Biochemist: The surface this nanobody covers is a patch of strands, flanked by a helix, a loop and the C-terminal tail, on a GTP cyclohydrolase II domain-containing protein from Moraxellaceae.

The target sequence is: MTSPLVFRMAEGNLQTEFGKLKVTIYNDGQVEATVLQTLELNNTRPVHLRIQSTCITGHYFNSTECSCKEDSDSFQNYISANGNGLLILLNQEGRANGNVAHISSQKLKEDGATQDEAYLRLGFPKDSRDYSIVAKILANLGIKQCLLHSENERKLSTLQKHGISCITFKGK

The starting nanobody is: QVQLQESGGGLVQPGGSLRLSCAASGSISSFYETGWYRQPPGKQREWVATILGSDAPIYADSVKGRFAISRDNAKNTVYLQMNDLKPEDTAVYYCNAMSKSTSSWGQGTQVTVSS

How do they meet?

Structural biologist: The structures and the effects of substitutions are all computed, and none is measured. Numbering runs sequentially along each chain, with no antibody scheme. The binder's CDR1 lies against target H48, Y78 and the tail, CDR2 covers the strands around target L147 and I167, and CDR3 reaches target N82 on the helix. Framework residues Y37 and W47 meet the target loop carrying R45 and P46.

Biochemist: The first step is I to H at position 58 in CDR2, where the isoleucine rests on target P46 and I167. What happens?

Structural biologist: It is strongly disfavored by the calculation, which finds no reliable pose. A polar ring probably makes a poor partner for those nonpolar side chains.

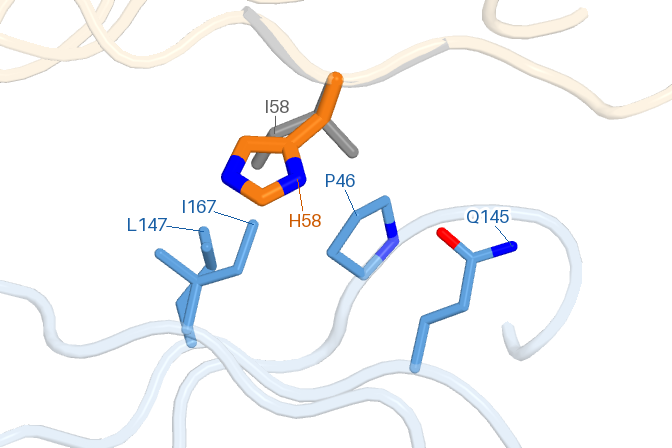
I to H at position 58, overlaid on the earlier pose near target P46, Q145, L147 and I167, with the old side chain gray, the new one orange and target residues blue. The close-ups each come from a single predicted structure, whose polar contacts are dashed; the text goes by what most predictions agree on, which may be fewer bonds.

Biochemist: What about Y to F at position 59? That CDR2 tyrosine only grazes target Q145.

Structural biologist: The modelled interaction gets stronger, and F59 enters the working design. The phenylalanine has no persistent contact with the target, so contacts don't explain why removing the hydroxyl helps.

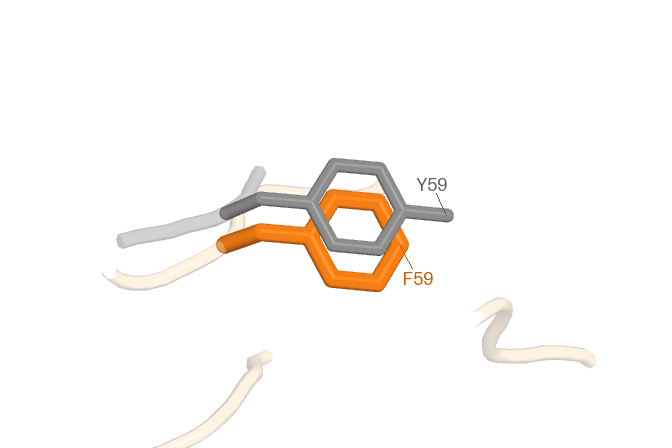
Y to F at position 59, with no target residue near enough to draw.

Biochemist: In CDR3, S103 brushes target A81 and N82. How does S to P at position 103 fare?

Structural biologist: It is predicted to diminish binding, so serine stays. Proline touches the same residues just as lightly, but the pose shifts. Its ring restricts the backbone, which may alter how the loop sits in this design.

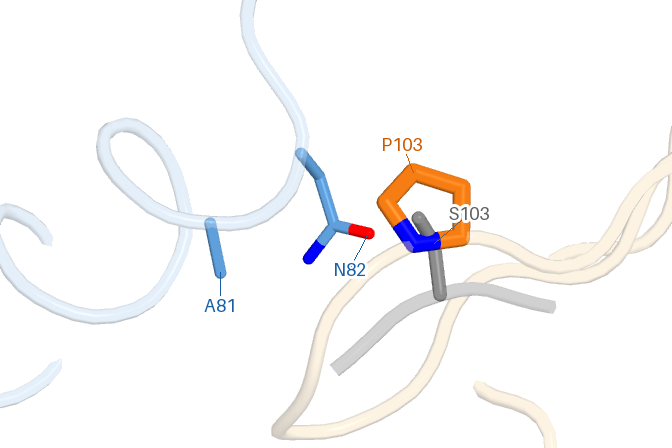
S to P at position 103, beside target A81 and N82.

Biochemist: Next come E to Q at position 33 and M to N at position 98, together. In CDR1, E33 hydrogen-bonds to target H48 and Y78, while M98 in CDR3 lies against target N82.

Structural biologist: That variant is much less likely to bind, by the model, and has no dependable pose. Glutamine removes the charge from a hydrogen-bonding group, and asparagine is shorter and more polar than methionine. Either or both could be responsible.

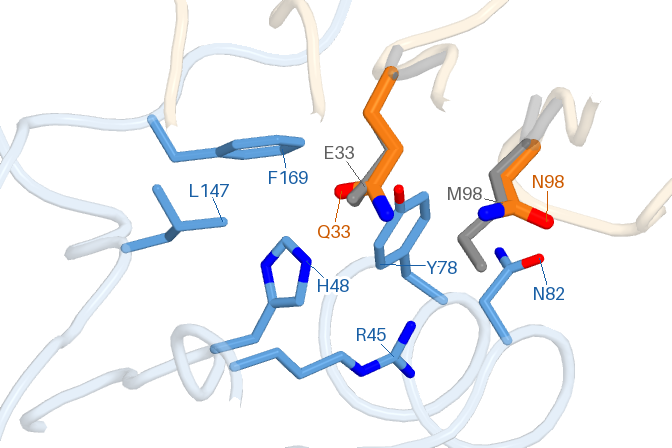
E to Q at position 33 and M to N at position 98, overlaid on the earlier pose near target H48, Y78 and N82.

Biochemist: The binder's Y32, in CDR1, nestles against target Y78, F169, G171 and K172. What does Y to R at position 32 do?

Structural biologist: It is predicted to be very harmful, and the model cannot place the binder with confidence. Arginine gives up an aromatic ring among aromatic neighbors and brings positive charge near target K172, both plausible costs.

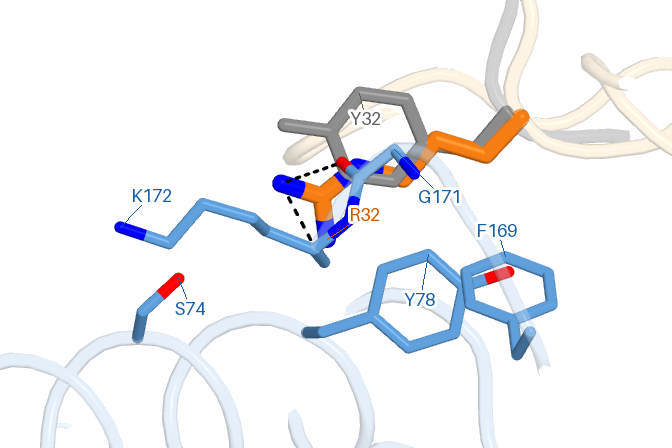
Y to R at position 32, among target Y78, F169, G171 and K172.

Biochemist: And Y to I at position 32, replacing the same ring?

Structural biologist: The modelled interaction gets far weaker, again without a settled pose. Being hydrophobic is apparently not enough. Both results suggest that the tyrosine's broad, flat shape matters against target Y78 and F169.

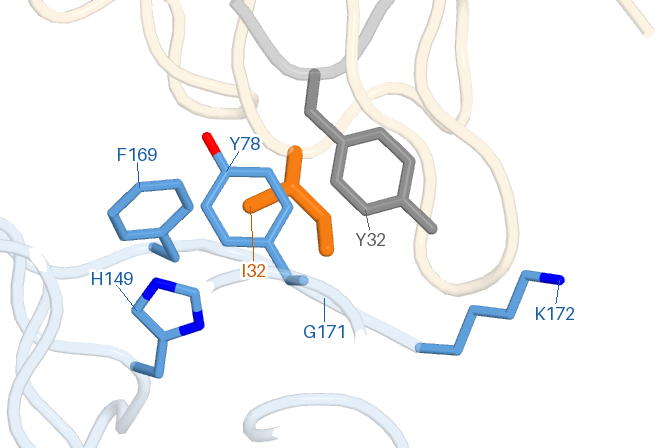
Y to I at position 32, near target Y78, F169, G171 and K172.

Biochemist: Now Y to I at position 32 is paired with S to F at position 101, a CDR3 serine that skims target N77 and A81.

Structural biologist: The pair is heavily disfavored by the calculation and yields no credible pose. Isoleucine alone already does that, so we learn only that F101 doesn't rescue it.

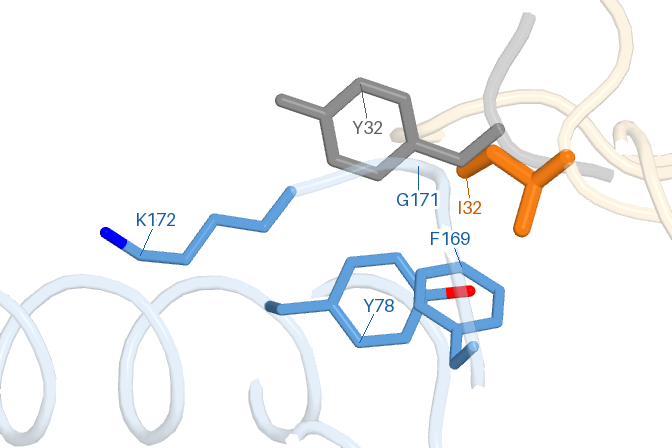
Y to I at position 32 in the paired variant, near target Y78, F169, G171 and K172.

Biochemist: What of E to D at position 33, the glutamate bonded to target H48 and Y78?

Structural biologist: It is predicted to diminish binding sharply, leaving the pose uncertain. Aspartate keeps the charge but is one methylene shorter, so its carboxylate probably cannot reach those partners.

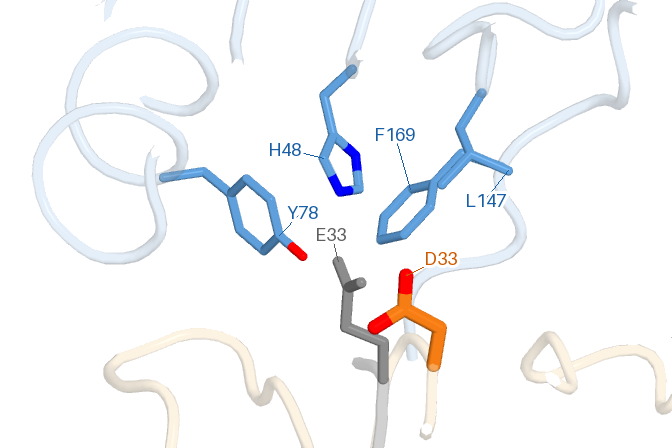
E to D at position 33, near target H48, Y78, L147 and F169.

Biochemist: In the working design, I58 sits on target P46, L147 and I167. The next step is I to D at position 58.

Structural biologist: By the model, this is far less likely to bind, and no convincing pose emerges. Burying a carboxylate against nonpolar groups costs it water without offering hydrogen bonds in return. That inference fits the histidine result too.

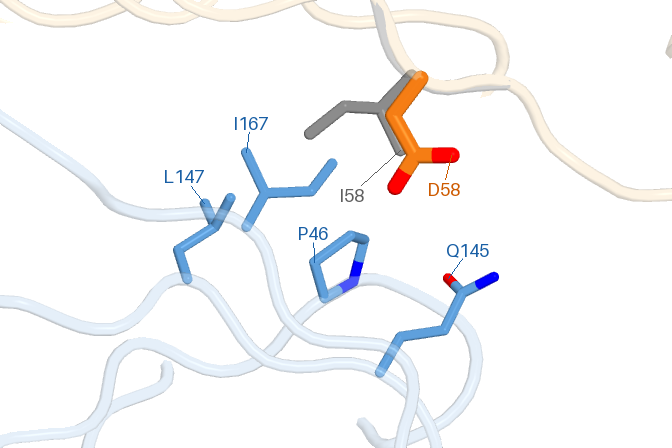
I to D at position 58, overlaid on the earlier pose near target P46, Q145, L147 and I167.

Biochemist: Then come S to Q at position 30 and L to W at position 52. The CDR1 serine hardly meets target K172, and the CDR2 leucine presses on target L147 and F169.

Structural biologist: Together they are predicted to be very harmful, with no trustworthy placement. Tryptophan may be too bulky for the leucine's space, but the glutamine's part cannot be separated out.

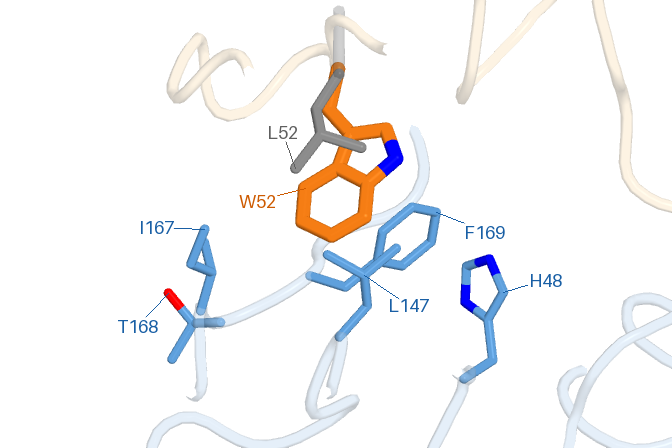
L to W at position 52, overlaid on the earlier pose near target L147, I167 and F169.

Biochemist: S29, in CDR1, also has only a glancing contact with target K172. How about S to I at position 29?

Structural biologist: This is predicted to boost binding, and I29 joins F59 in the working design. The isoleucine makes no steady target contact itself. Elsewhere, binder W47 and I58 gain packing on target Q145, and binder L52 on target I167. The effect seems indirect, perhaps through a small change in how the nanobody is seated.

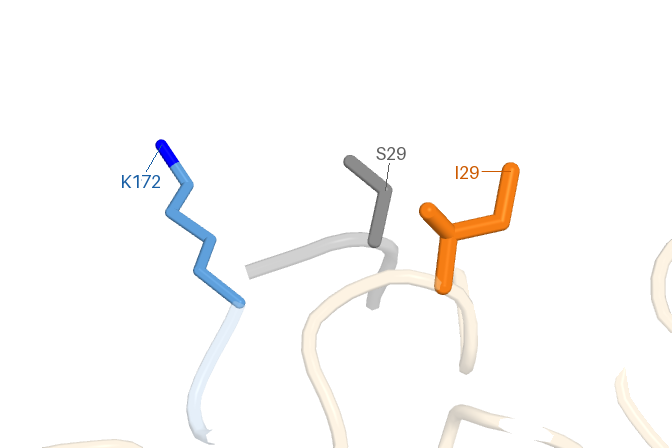
S to I at position 29, with target K172.

Biochemist: In CDR2, P57 just reaches target I167. What follows from P to G at position 57?

Structural biologist: It is predicted to be harmless but no real help, so the working design keeps proline. Glycine has the same faint contact, suggesting that the interface depends little on the proline's rigidity.

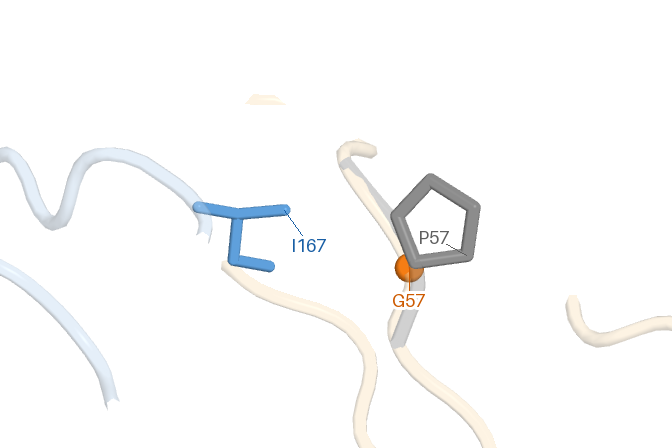
P to G at position 57, beside target I167.

Biochemist: Back at the glutamate that bonds to target H48 and Y78, what does E to T at position 33 give?

Structural biologist: The modelled interaction becomes much weaker, and no pose is well supported. Threonine can form hydrogen bonds, but it is short and uncharged. Every replacement tried here loses reach, charge or both, although glutamine appears only in a pair.

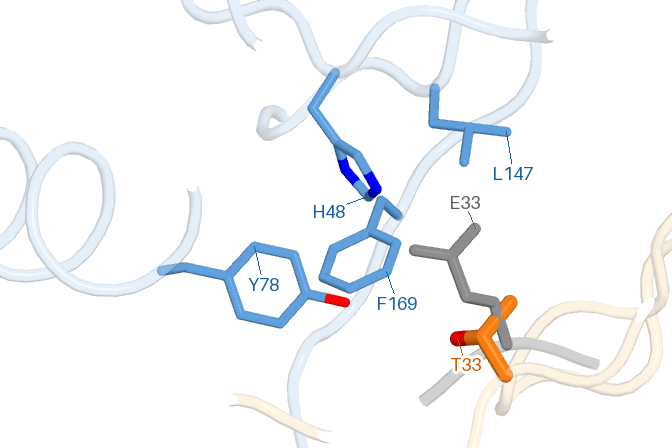
E to T at position 33, overlaid on the earlier pose near target H48 and Y78.

Biochemist: S99 in CDR3 makes a backbone hydrogen bond to target N82. What about S to Y at position 99?

Structural biologist: The calculation strongly disfavors it and cannot settle on a pose. Tyrosine could in principle make the same backbone bond, so its large ring may instead crowd the site or reshape the loop.

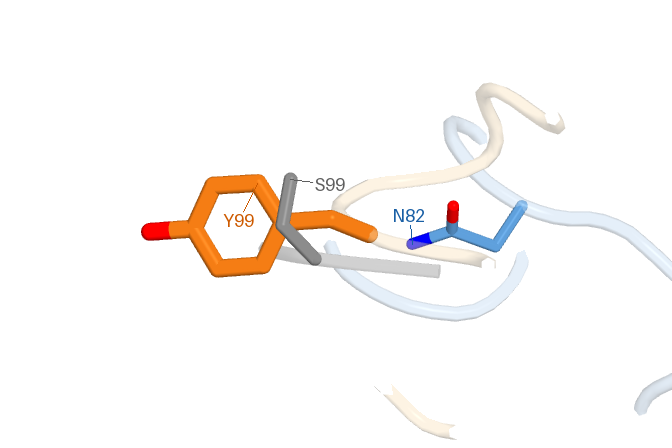
S to Y at position 99, overlaid on the earlier pose beside target N82.

Biochemist: Next are P to M at position 57 and K to E at position 100. The proline grazes target I167, and the CDR3 lysine has a backbone hydrogen bond to target N82.

Structural biologist: The pair is favored by the calculation, and both substitutions enter the working design. M57 still only grazes target I167, and E100 keeps the backbone bond, so these contacts don't explain the gain. A negative charge might suit a surface bearing target K172, but neither substitution can be credited alone.

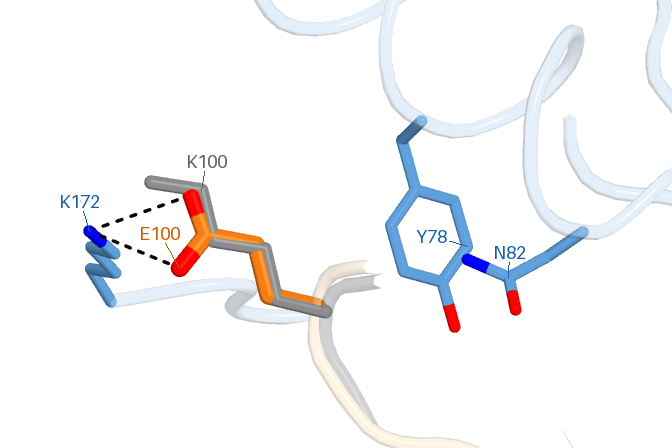
K to E at position 100, near target Y78, N82 and K172.

Biochemist: I58 now lies on target Q145, S165 and I167. How does I to M at position 58 compare?

Structural biologist: The modelled interaction is about as strong as before, and isoleucine stays. Methionine keeps those contacts and adds target P46 and C166, so touching more residues need not bring a gain. Unlike histidine and aspartate it is nonpolar, which is probably why it is tolerated.

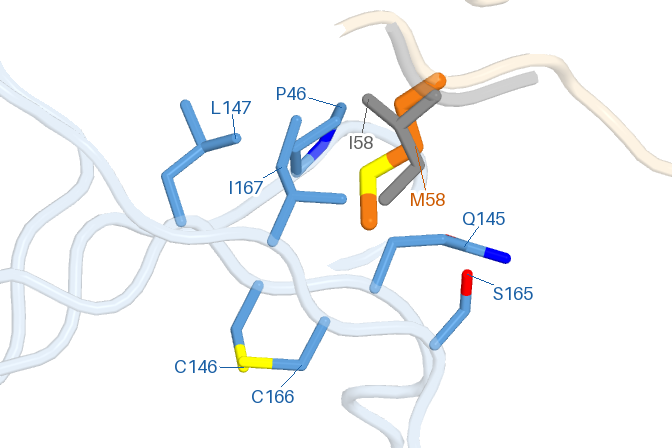
I to M at position 58, among target P46, Q145, S165, C166 and I167.

Biochemist: With S103 now only brushing target N82, what does S to P at position 103 do in this working design?

Structural biologist: Here it is predicted to be harmless, without an advantage, and serine is kept. Proline packs against target N82, but binder E100 loses its backbone bond to that residue, so the changes may cancel. The same substitution is disfavored in the earlier design, which suggests that its effect depends on the surrounding sequence.

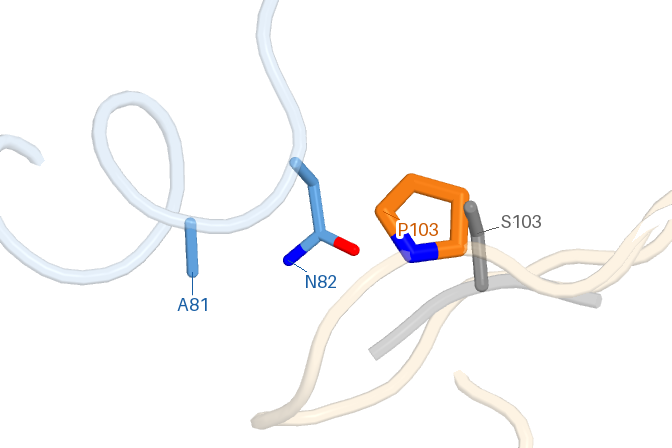
S to P at position 103, next to target A81 and N82.

Biochemist: Which design comes out best overall?

Structural biologist: The one with S to I at position 29, P to M at position 57, Y to F at position 59 and K to E at position 100. It is far more likely to bind than the start, by the model, although its predicted interface is only moderately confident.

Its sequence is: QVQLQESGGGLVQPGGSLRLSCAASGSIISFYETGWYRQPPGKQREWVATILGSDAMIFADSVKGRFAISRDNAKNTVYLQMNDLKPEDTAVYYCNAMSESTSSWGQGTQVTVSS

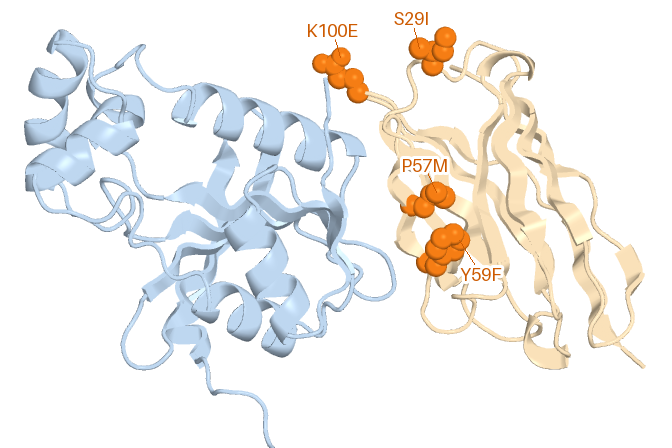
The whole final complex, with the target pale blue, the binder pale orange and the side chains that differ from the start as orange spheres.

Biochemist: So what does this target want from a binder?

Structural biologist: The predictions favor tyrosine at binder position 32, against target Y78, F169 and G171, and glutamate at 33, reaching target H48 and Y78. They favor a nonpolar side chain at 58, isoleucine or methionine, over the strands around target I167, with leucine retained at 52 on target L147, I167 and F169. Binder S99 and E100 hold target N82 through backbone hydrogen bonds, and serine is preferred to tyrosine at 99. Framework Y37 and W47 cover the target's R45 loop, though no step tests them.

The predicted gains come from the margins of the interface, with its central residues left intact. What the predictions argue against is losing the ring at 32, shortening the glutamate at 33, putting polar or charged groups at 58, and adding bulk at 99 or, less certainly, at 52.